# Shaping a nanobody around a ferredoxin tyrosine

A tyrosine on a helical turn is the landmark of this site on a (2Fe-2S) ferredoxin domain-containing protein from Chloroflexota. Beside it lie a helix rich in charged residues and a stretch of beta strand. Every structure and binding effect described here was computed, not measured.

Target sequence: MVAVTVCVGSSCYVRGSDRVAEALERLIREHNLDGRVEVSGAFCMEHCSLGVTVRVDDRIFCQVMPDEVDAFFQNEVLPRCKGEQV

Starting nanobody: QVQLQESGGGLVQPGGSLRLSCAASGRISSTYNMSWFRQAPGKEREFVAVARVFSSRNFYADSVQGRFTVSRDDAKNTVYLQMNSLKPEDTAVYYCAIRDLYDEDPRKFYWGQGTQVTVSA

Folding the sequences together gives this model.
């Protein structure tokens, strides 16, 4: 199970945390990864002025833009799903 | 044009409950997320919860997790906020806000006028 947490702090939410979460969940469905990847929302402590903060397992990514989620998913989420199970 | 009207605010004792409603009218697509924010006097407006159009896994601010439940009735274009175990710190004007997931402007919200919630002994 790969855990993806999208920041729902007020600044990140205004920047589009919900749009980031929606794009991630759409990509999970399109790749048949339901049950392998889970998306949740939580407050993050990271400060990022340009985008949405996203955590993938134990790694934090700042500046995830709502219109760049496809690339983020391909680069940071899919490889973790194709690796060995924990 | 979208119009939002909140209702259900009022005065309640600590530990009490209130249910807020926000009815949306006008040209409303089926791709809106419907959310709640709040603003206490002298503080910044803060995110509270979002009822997501394409997922039943809603998001909440840490300060309300486990006490508040957001839901939506798409037939009525209405979002609700059930507030339980209310604390004085929950005192604020509560705003309904909606955002189309496919709008060209990803930061565009339509805002309601707000409803006052006061939690006081």
């Amino acid at each position: 199970m790969v855990a993806v947490t999208v920041c729902v702090g007020s600044s990140c939410y205004v920047r589009g945390s919900d749009r980031v979460a929606e794009a991630l969940e759409r990509l999970i469905r399109e790749h048949n990864l339901d049950g392998r990847v889970e998306v949740s929302g939580a407050f993050c402590m990271e400060h990022c002025s340009l985008g949405v903060t996203v955590r993938v397992d134990d790694r934090i990514f700042c500046q995830v833009m709502p219109d760049e989620v496809d690339a983020f998913f391909q680069n940071e989420v899919l490889p973790r799903c194709k690796g060995e199970q924990v | 044009q979208v119009q939002l009207q909140e209702s259900g605010g009022g005065l309640v004792q600590p530990g009490g409950s209130l249910r807020l409603s926000c009815a949306a009218s006008g040209r409303i697509s089926s791709t809106y997320n419907m959310s709640w924010f709040r603003q206490a006097p002298g503080k910044e407006r803060e995110f509270v919860a979002v009822a997501r159009v394409f997922s039943s896994r809603n998001f909440y601010a840490d300060s309300v997790q486990g006490r508040f439940t957001v839901s939506r009735d798409d037939a009525k274009n209405t979002v609700y906020l059930q507030m339980n175990s209310l604390k004085p710190e929950d005192t604020a004007v509560y705003y309904c806000a909606i955002r189309d997931l496919y709008d060209e402007d990803p930061r565009k919200f339509y805002w309601g006028q707000g409803t006052q919630v006061t939690v006081s002994a």

Residues are numbered sequentially along each chain, without an antibody numbering scheme.

In the starting model, the target's Y13 was surrounded by the nanobody's S35, F37, F47, V50 and F109. The nanobody's R52, R57 and R99 formed salt bridges with the target's acidic residues, while its F59 lay across the target's V8, A21, S40 and G41. Each mutant was compared with the parent sequence, meaning the best design up to that point, and all mutations were in the nanobody.

## 1. D100R

D100R, in CDR3, ranked better than the starting nanobody. The aspartate had only grazed the target's R19, and the arginine did the same. Elsewhere, the nanobody's N33 gained a hydrogen bond to the target's E22, while L101 lost its side-chain packing against the target's D18 and R19.

Direct contacts at position 100 did not explain the gain, which may have come from a small rearrangement of the loops. D100R was carried forward.

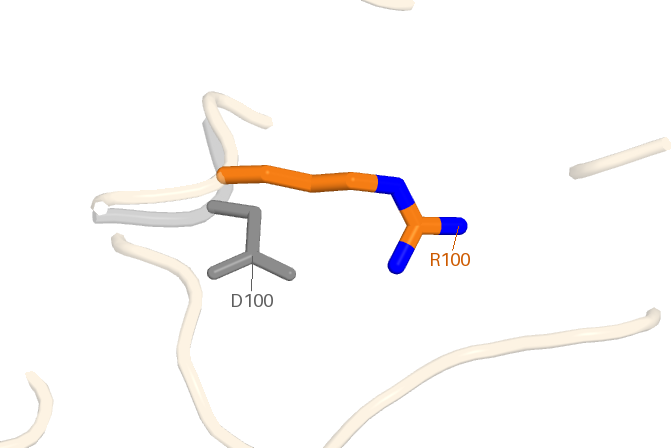
D100R, with the old side chain in gray and the new one in orange; target residues, blue in these close-ups, are too distant to be drawn here. Throughout, dashed lines are the polar contacts of just the one model drawn; some don't hold up in repeat predictions, and the text doesn't count them.

## 2. V53T+N58P+R107Q

The combination V53T+N58P+R107Q ranked far worse, and no reliable complex was predicted. In the parent sequence, V53 and N58 of CDR2 had no lasting contact with the target, while R107 of CDR3 rested against the target's R15.

Proline restricts the backbone and removes its amide hydrogen, so N58P might have disturbed its contact-making neighbours, R57 and F59. This mutant alone could not separate the three mutations, and it was set aside.

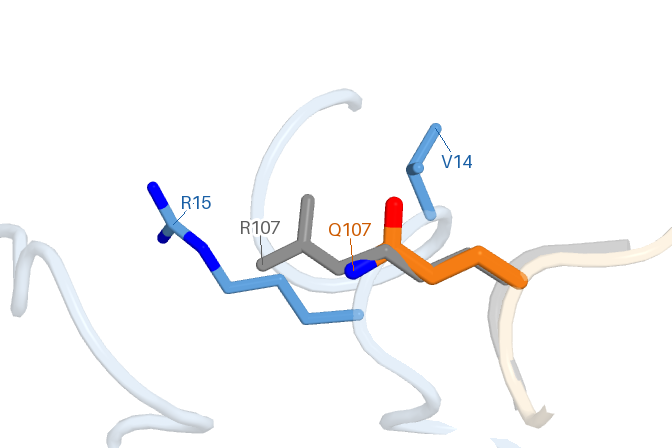
R107Q with the target's V14 and R15.

## 3. V50M+R99N+P106D

V50M+R99N+P106D also ranked far worse and could not be placed convincingly on the target. V50 in CDR2 had touched the target's Y13. In CDR3, R99 had hydrogen-bonded to the backbone of Y13 and V14 and formed a salt bridge with D18, while P106 had leaned on the target's R19 and P66.

Asparagine has neither the reach nor the charge of arginine, making R99N a plausible cause. A longer side chain at 50 or a less rigid loop at 106 could also have contributed. None was kept.

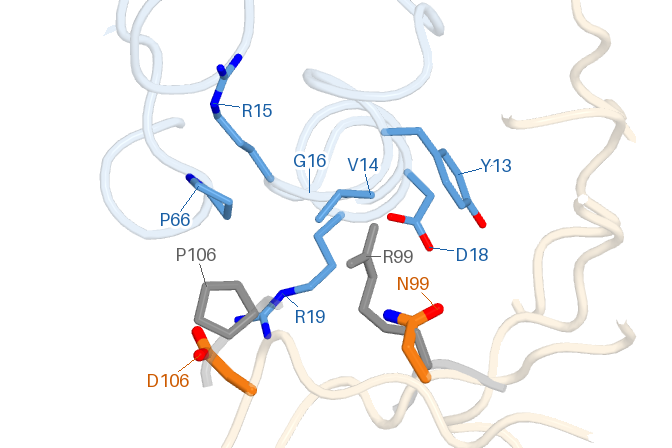
R99N and P106D, with the mutant laid onto the parent's pose, near the target's Y13, V14, D18, R19 and P66.

## 4. R107Q

On its own, R107Q ranked about level with the parent sequence. Glutamine still lay against the target's R15, but no longer brought a positive charge close to it.

Removing a like-charge pair looks attractive, yet flexible surface arginines can be screened by water and may repel each other only weakly. The parent sequence stayed unchanged. The result also suggested that R107Q alone had not caused the failure of mutant 2.

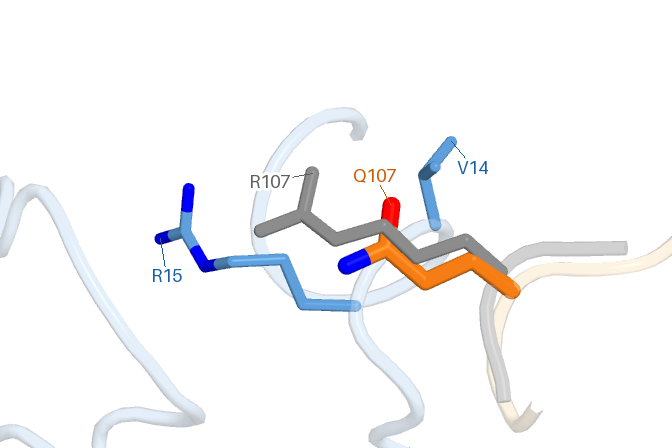
R107Q beside the target's V14 and R15.

## 5. V53T+Y102D+R107Q

With V53T+Y102D+R107Q, the nanobody ranked better. Positions 53 in CDR2 and 102 in CDR3 had previously made no consistent contact. Now T53 brushed the target's E22 and D102 brushed its R19, while Q107 stayed against R15. The nanobody's N33 and R52 gained packing against E22, and F54 gained a backbone hydrogen bond to it. R57 lost its hydrogen bond to the backbone of the target's V39.

The closer fit around E22 may have helped, as may an acidic residue near R19. Since R107Q alone had been neutral, V53T, Y102D or the combination probably supplied the gain. All three joined D100R in the new parent sequence. In hindsight, N58P became the main suspect in mutant 2.

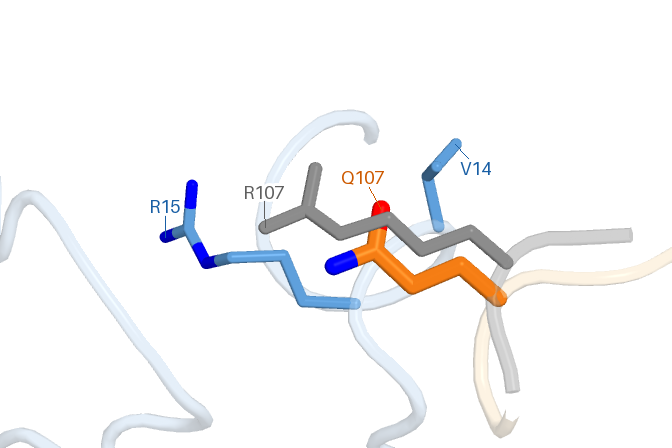
R107Q, one of this mutant's three mutations, with the target's V14 and R15.

## 6. F109L

The CDR3 mutation F109L ranked far worse. Phenylalanine had touched the target's Y13 and V14, whereas leucine reached only V14. The nanobody's S35 lost its hydrogen bond to Y13, and N33 and R52 lost their packing against the target's E22.

New contacts from R99 to the target's D18 and from Q107 to the backbone of R15 did not compensate. Hydrophobicity alone was apparently insufficient, and the broad aromatic ring may have helped hold Y13 in place. F109 was retained.

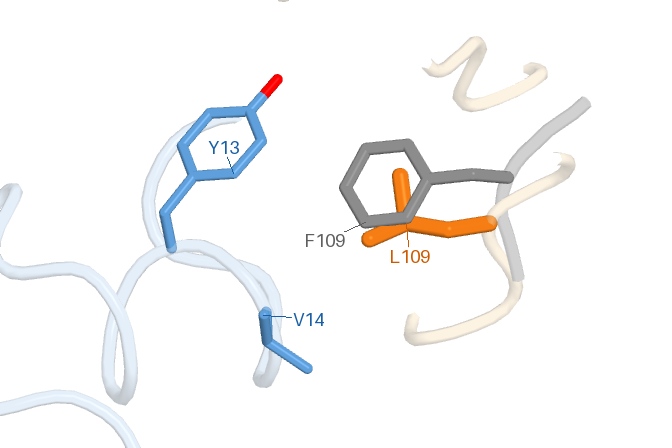
F109L next to the target's Y13 and V14.

## 7. T31N+F54Y+S55G

T31N+F54Y+S55G ranked far below the parent sequence, although little changed at the mutated positions. Residue 31 in CDR1 remained away from the target. In CDR2, Y54 kept the phenylalanine's packing against the target's E22 and E25 and its backbone hydrogen bond to E22. G55 skimmed those glutamates, as serine had.

The nanobody's N33 lost its hydrogen bond to E22, but the contacts did not reveal which mutation was responsible. All three were dropped.

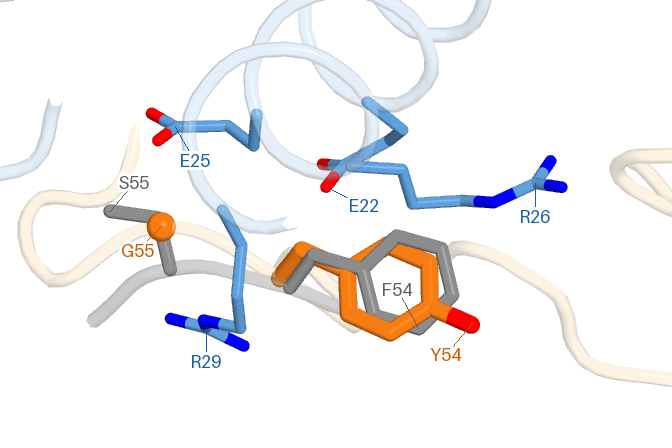
F54Y and S55G near the target's E22, E25, R26 and R29.

## 8. N33R+R52N+F54D

For N33R+R52N+F54D, the ranking was far worse and the binding mode uncertain. N33 in CDR1 had hydrogen-bonded to the target's D18 and E22. In CDR2, R52 had formed salt bridges with E22 and E25, and F54 had covered the same glutamates.

The mutant removed a positive charge from this acidic patch and placed a negative one beside it. Arginine at 33 might have been too long to take over from R52. These effects could not be separated, and the parent sequence stood.

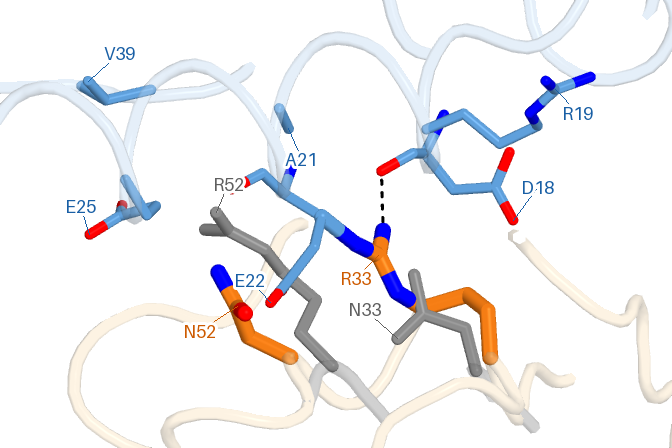
N33R and R52N among the target's D18, R19, A21, E22 and E25.

## 9. L101G

Trimming CDR3 with L101G gave a far worse ranking and no dependable model of the complex. Leucine had rested against the target's E22 while its backbone hydrogen-bonded to R19.

Glycine can make the same backbone bond in principle, but it offers no side chain for packing and allows the loop more freedom. Either effect could explain the loss, and L101 was kept.

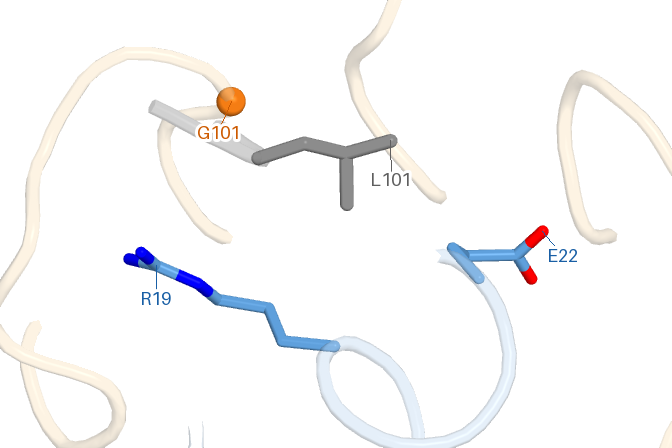
L101G, with the mutant laid onto the parent's pose, beside the target's R19 and E22.

## 10. T31N

Tested alone, T31N ranked far worse. Neither threonine nor asparagine at this CDR1 position held a contact with the target. Even so, the nanobody's N33 lost its packing against the target's E22, and F54 lost its backbone hydrogen bond to E22 and its contact with E25. R57 regained its bond to the backbone of the target's V39.

The effect was presumably indirect, perhaps through the shape of CDR1. T31N could therefore have accounted for mutant 7, leaving F54Y and S55G unresolved. T31 stayed.

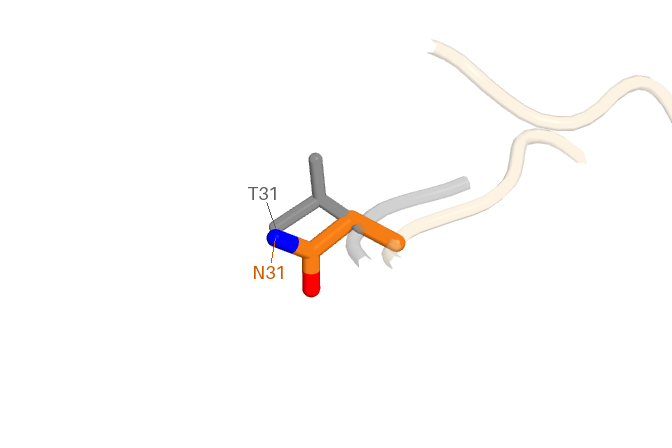
T31N, with no target residue near enough to be drawn.

## 11. R52Y

R52Y, in CDR2, ranked far worse, and its placement on the target was unreliable. Arginine had lain against the target's E22 and paired with both E22 and E25.

Tyrosine can donate a hydrogen bond but cannot form salt bridges. Together with mutant 8, this suggested that the glutamates favor a long, positively charged partner at position 52. The arginine was retained.

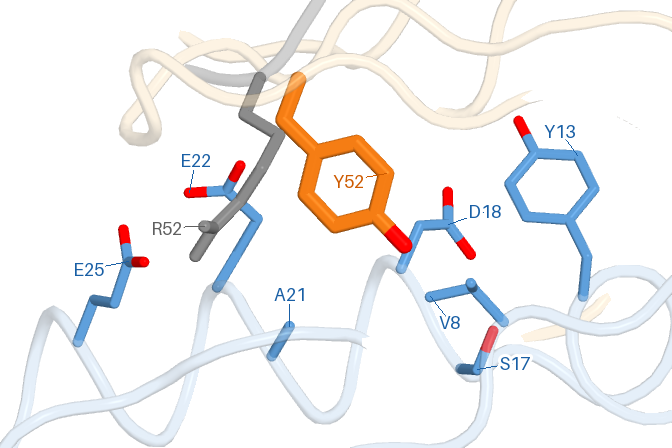
R52Y with surrounding target residues, including D18, A21, E22 and E25.

## 12. S35P

A far worse ranking followed S35P, at the end of CDR1. Proline still touched the target's Y13 but lacked the serine's hydrogen bond to it. N33 and R52 lost their packing against the target's E22, and R52 also lost its salt bridge to that residue. Q107 gained a contact with the target's V14.

The missing hydroxyl and proline's backbone constraint were both plausible causes. The mutation was discarded.

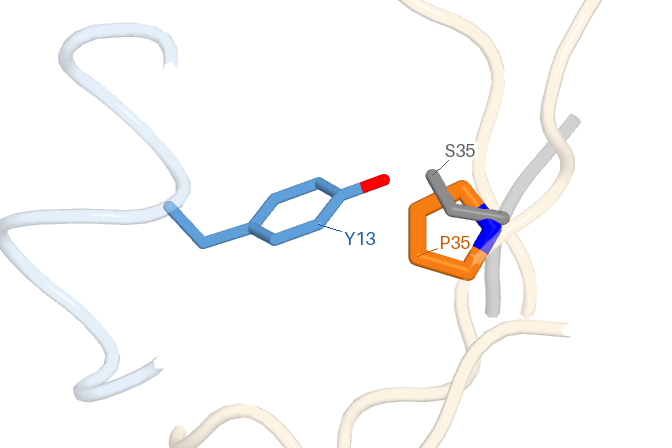
S35P beside the target's Y13.

## 13. F59N

The CDR2 mutant F59N ranked far worse and yielded no trustworthy complex. Phenylalanine had spanned the target's V8, A21, S40 and G41.

Such small residues present a shallow surface well suited to a flat, hydrophobic ring. The smaller, polar asparagine probably could not cover it, and F59 remained.

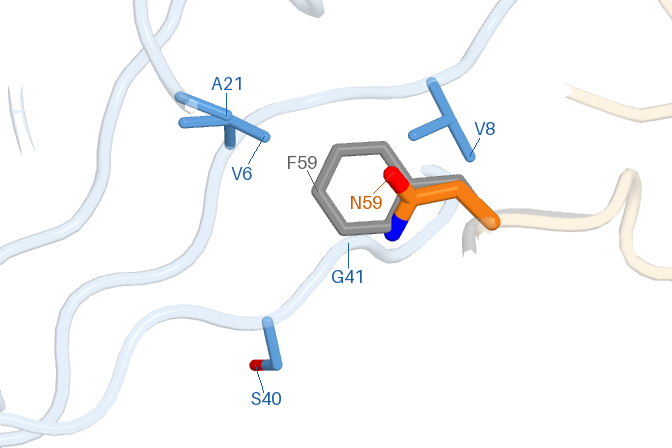
F59N, with the mutant laid onto the parent's pose, near the target's V6, V8, A21, S40 and G41.

## 14. V50I+F54P+Q107L

Together, V50I+F54P+Q107L ranked far worse, with no clear binding mode. In the parent sequence, V50 had touched the target's Y13, F54 had engaged E22 and E25, and Q107 had lain against R15.

Proline at 54 would remove the aromatic ring and the backbone's ability to donate a hydrogen bond. Isoleucine might crowd Y13, and leucine would put a nonpolar group beside a charge. No single cause could be assigned, and none of these mutations was adopted.

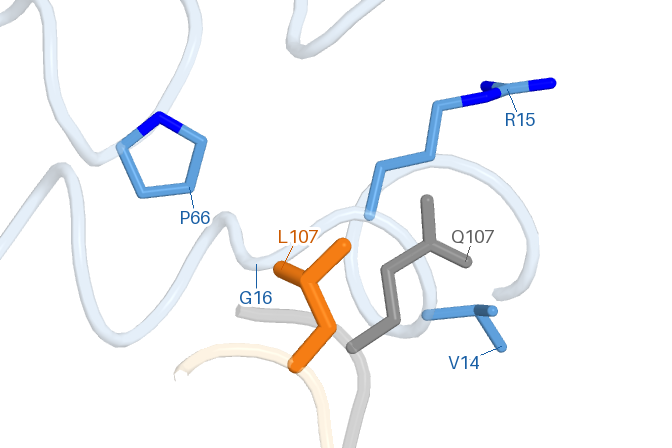
Q107L near the target's V14, R15, G16 and P66.

## 15. V50F

V50F ranked far worse than the parent sequence. The contact between this CDR2 valine and the target's Y13 gave way to a complex that could not be modelled with confidence.

A phenyl ring probably intruded on the space that Y13 needed. Crowding would also fit the mutants containing V50M and V50I, although those carried other mutations. Valine was kept.

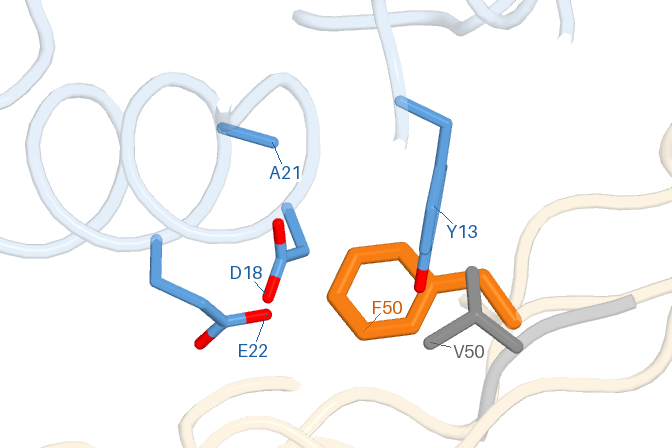
V50F with the target's Y13, D18, A21 and E22.

## 16. L101Y

With L101Y in CDR3, the design ranked far worse and had no well-defined position on the target. Leucine's contact with the target's E22 and its backbone bond to R19 thus had no reliable counterparts.

Since both glycine and tyrosine fared badly, the position seemed to need a side chain of intermediate size, enough to pack without crowding. The parent sequence was unchanged.

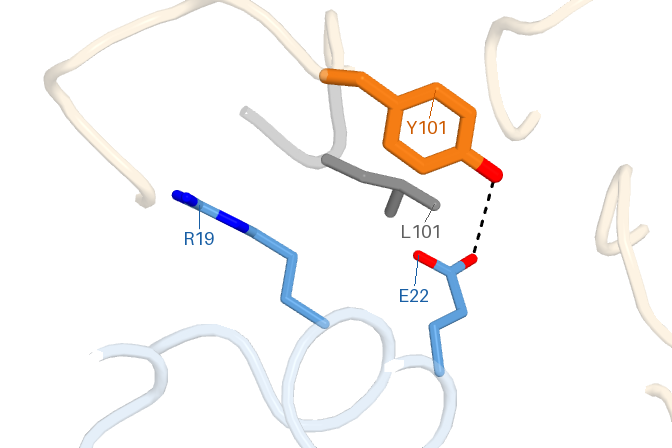
L101Y beside the target's R19 and E22.

## The resulting nanobody

The best design was mutant 5, which carried V53T+D100R+Y102D+R107Q. It ranked far better than the starting nanobody, and its predicted interface was of moderate confidence.

Final sequence: QVQLQESGGGLVQPGGSLRLSCAASGRISSTYNMSWFRQAPGKEREFVAVARTFSSRNFYADSVQGRFTVSRDDAKNTVYLQMNSLKPEDTAVYYCAIRRLDDEDPQKFYWGQGTQVTVSA

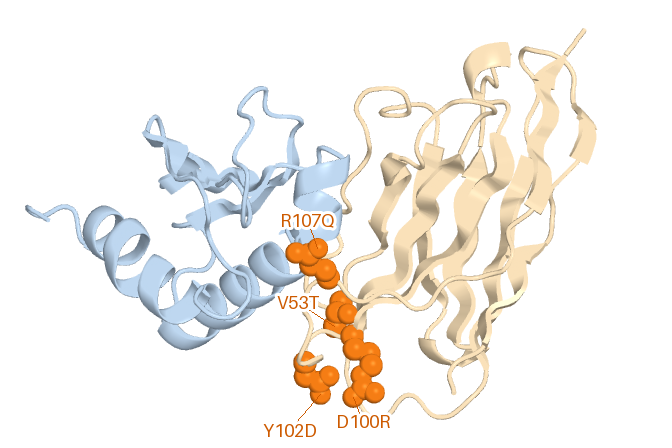
The final complex, with the target in pale blue, the nanobody in pale orange and the side chains that differ from the start as orange spheres.

## What this target wants from a binder

The predictions favor a close-fitting pocket for the target's Y13, with an aromatic ring at nanobody position 109, a small hydrogen-bonding serine at 35 and a compact valine at 50. The framework's F37 and F47 completed that pocket but were never varied. Nearby, the target's V8, A21, S40 and G41 favor a flat hydrophobic partner such as F59.

Along the charged helix, the models favor arginine at nanobody position 52 for the target's E22 and E25, and a medium-sized hydrophobic residue at 101. The nanobody's N33, F54 and R99 also engaged this helix, though none was tested alone. The predicted gains came from mutations at the rim of the interface, accompanied by added contacts to the target's E22.

The predictions argue against extra bulk at 50 or 101, against glycine at 101, and against giving up the rings at 59 and 109 or the charge at 52. Every mutant that introduced a proline ranked far worse, and T31N showed that even a residue away from the target can matter.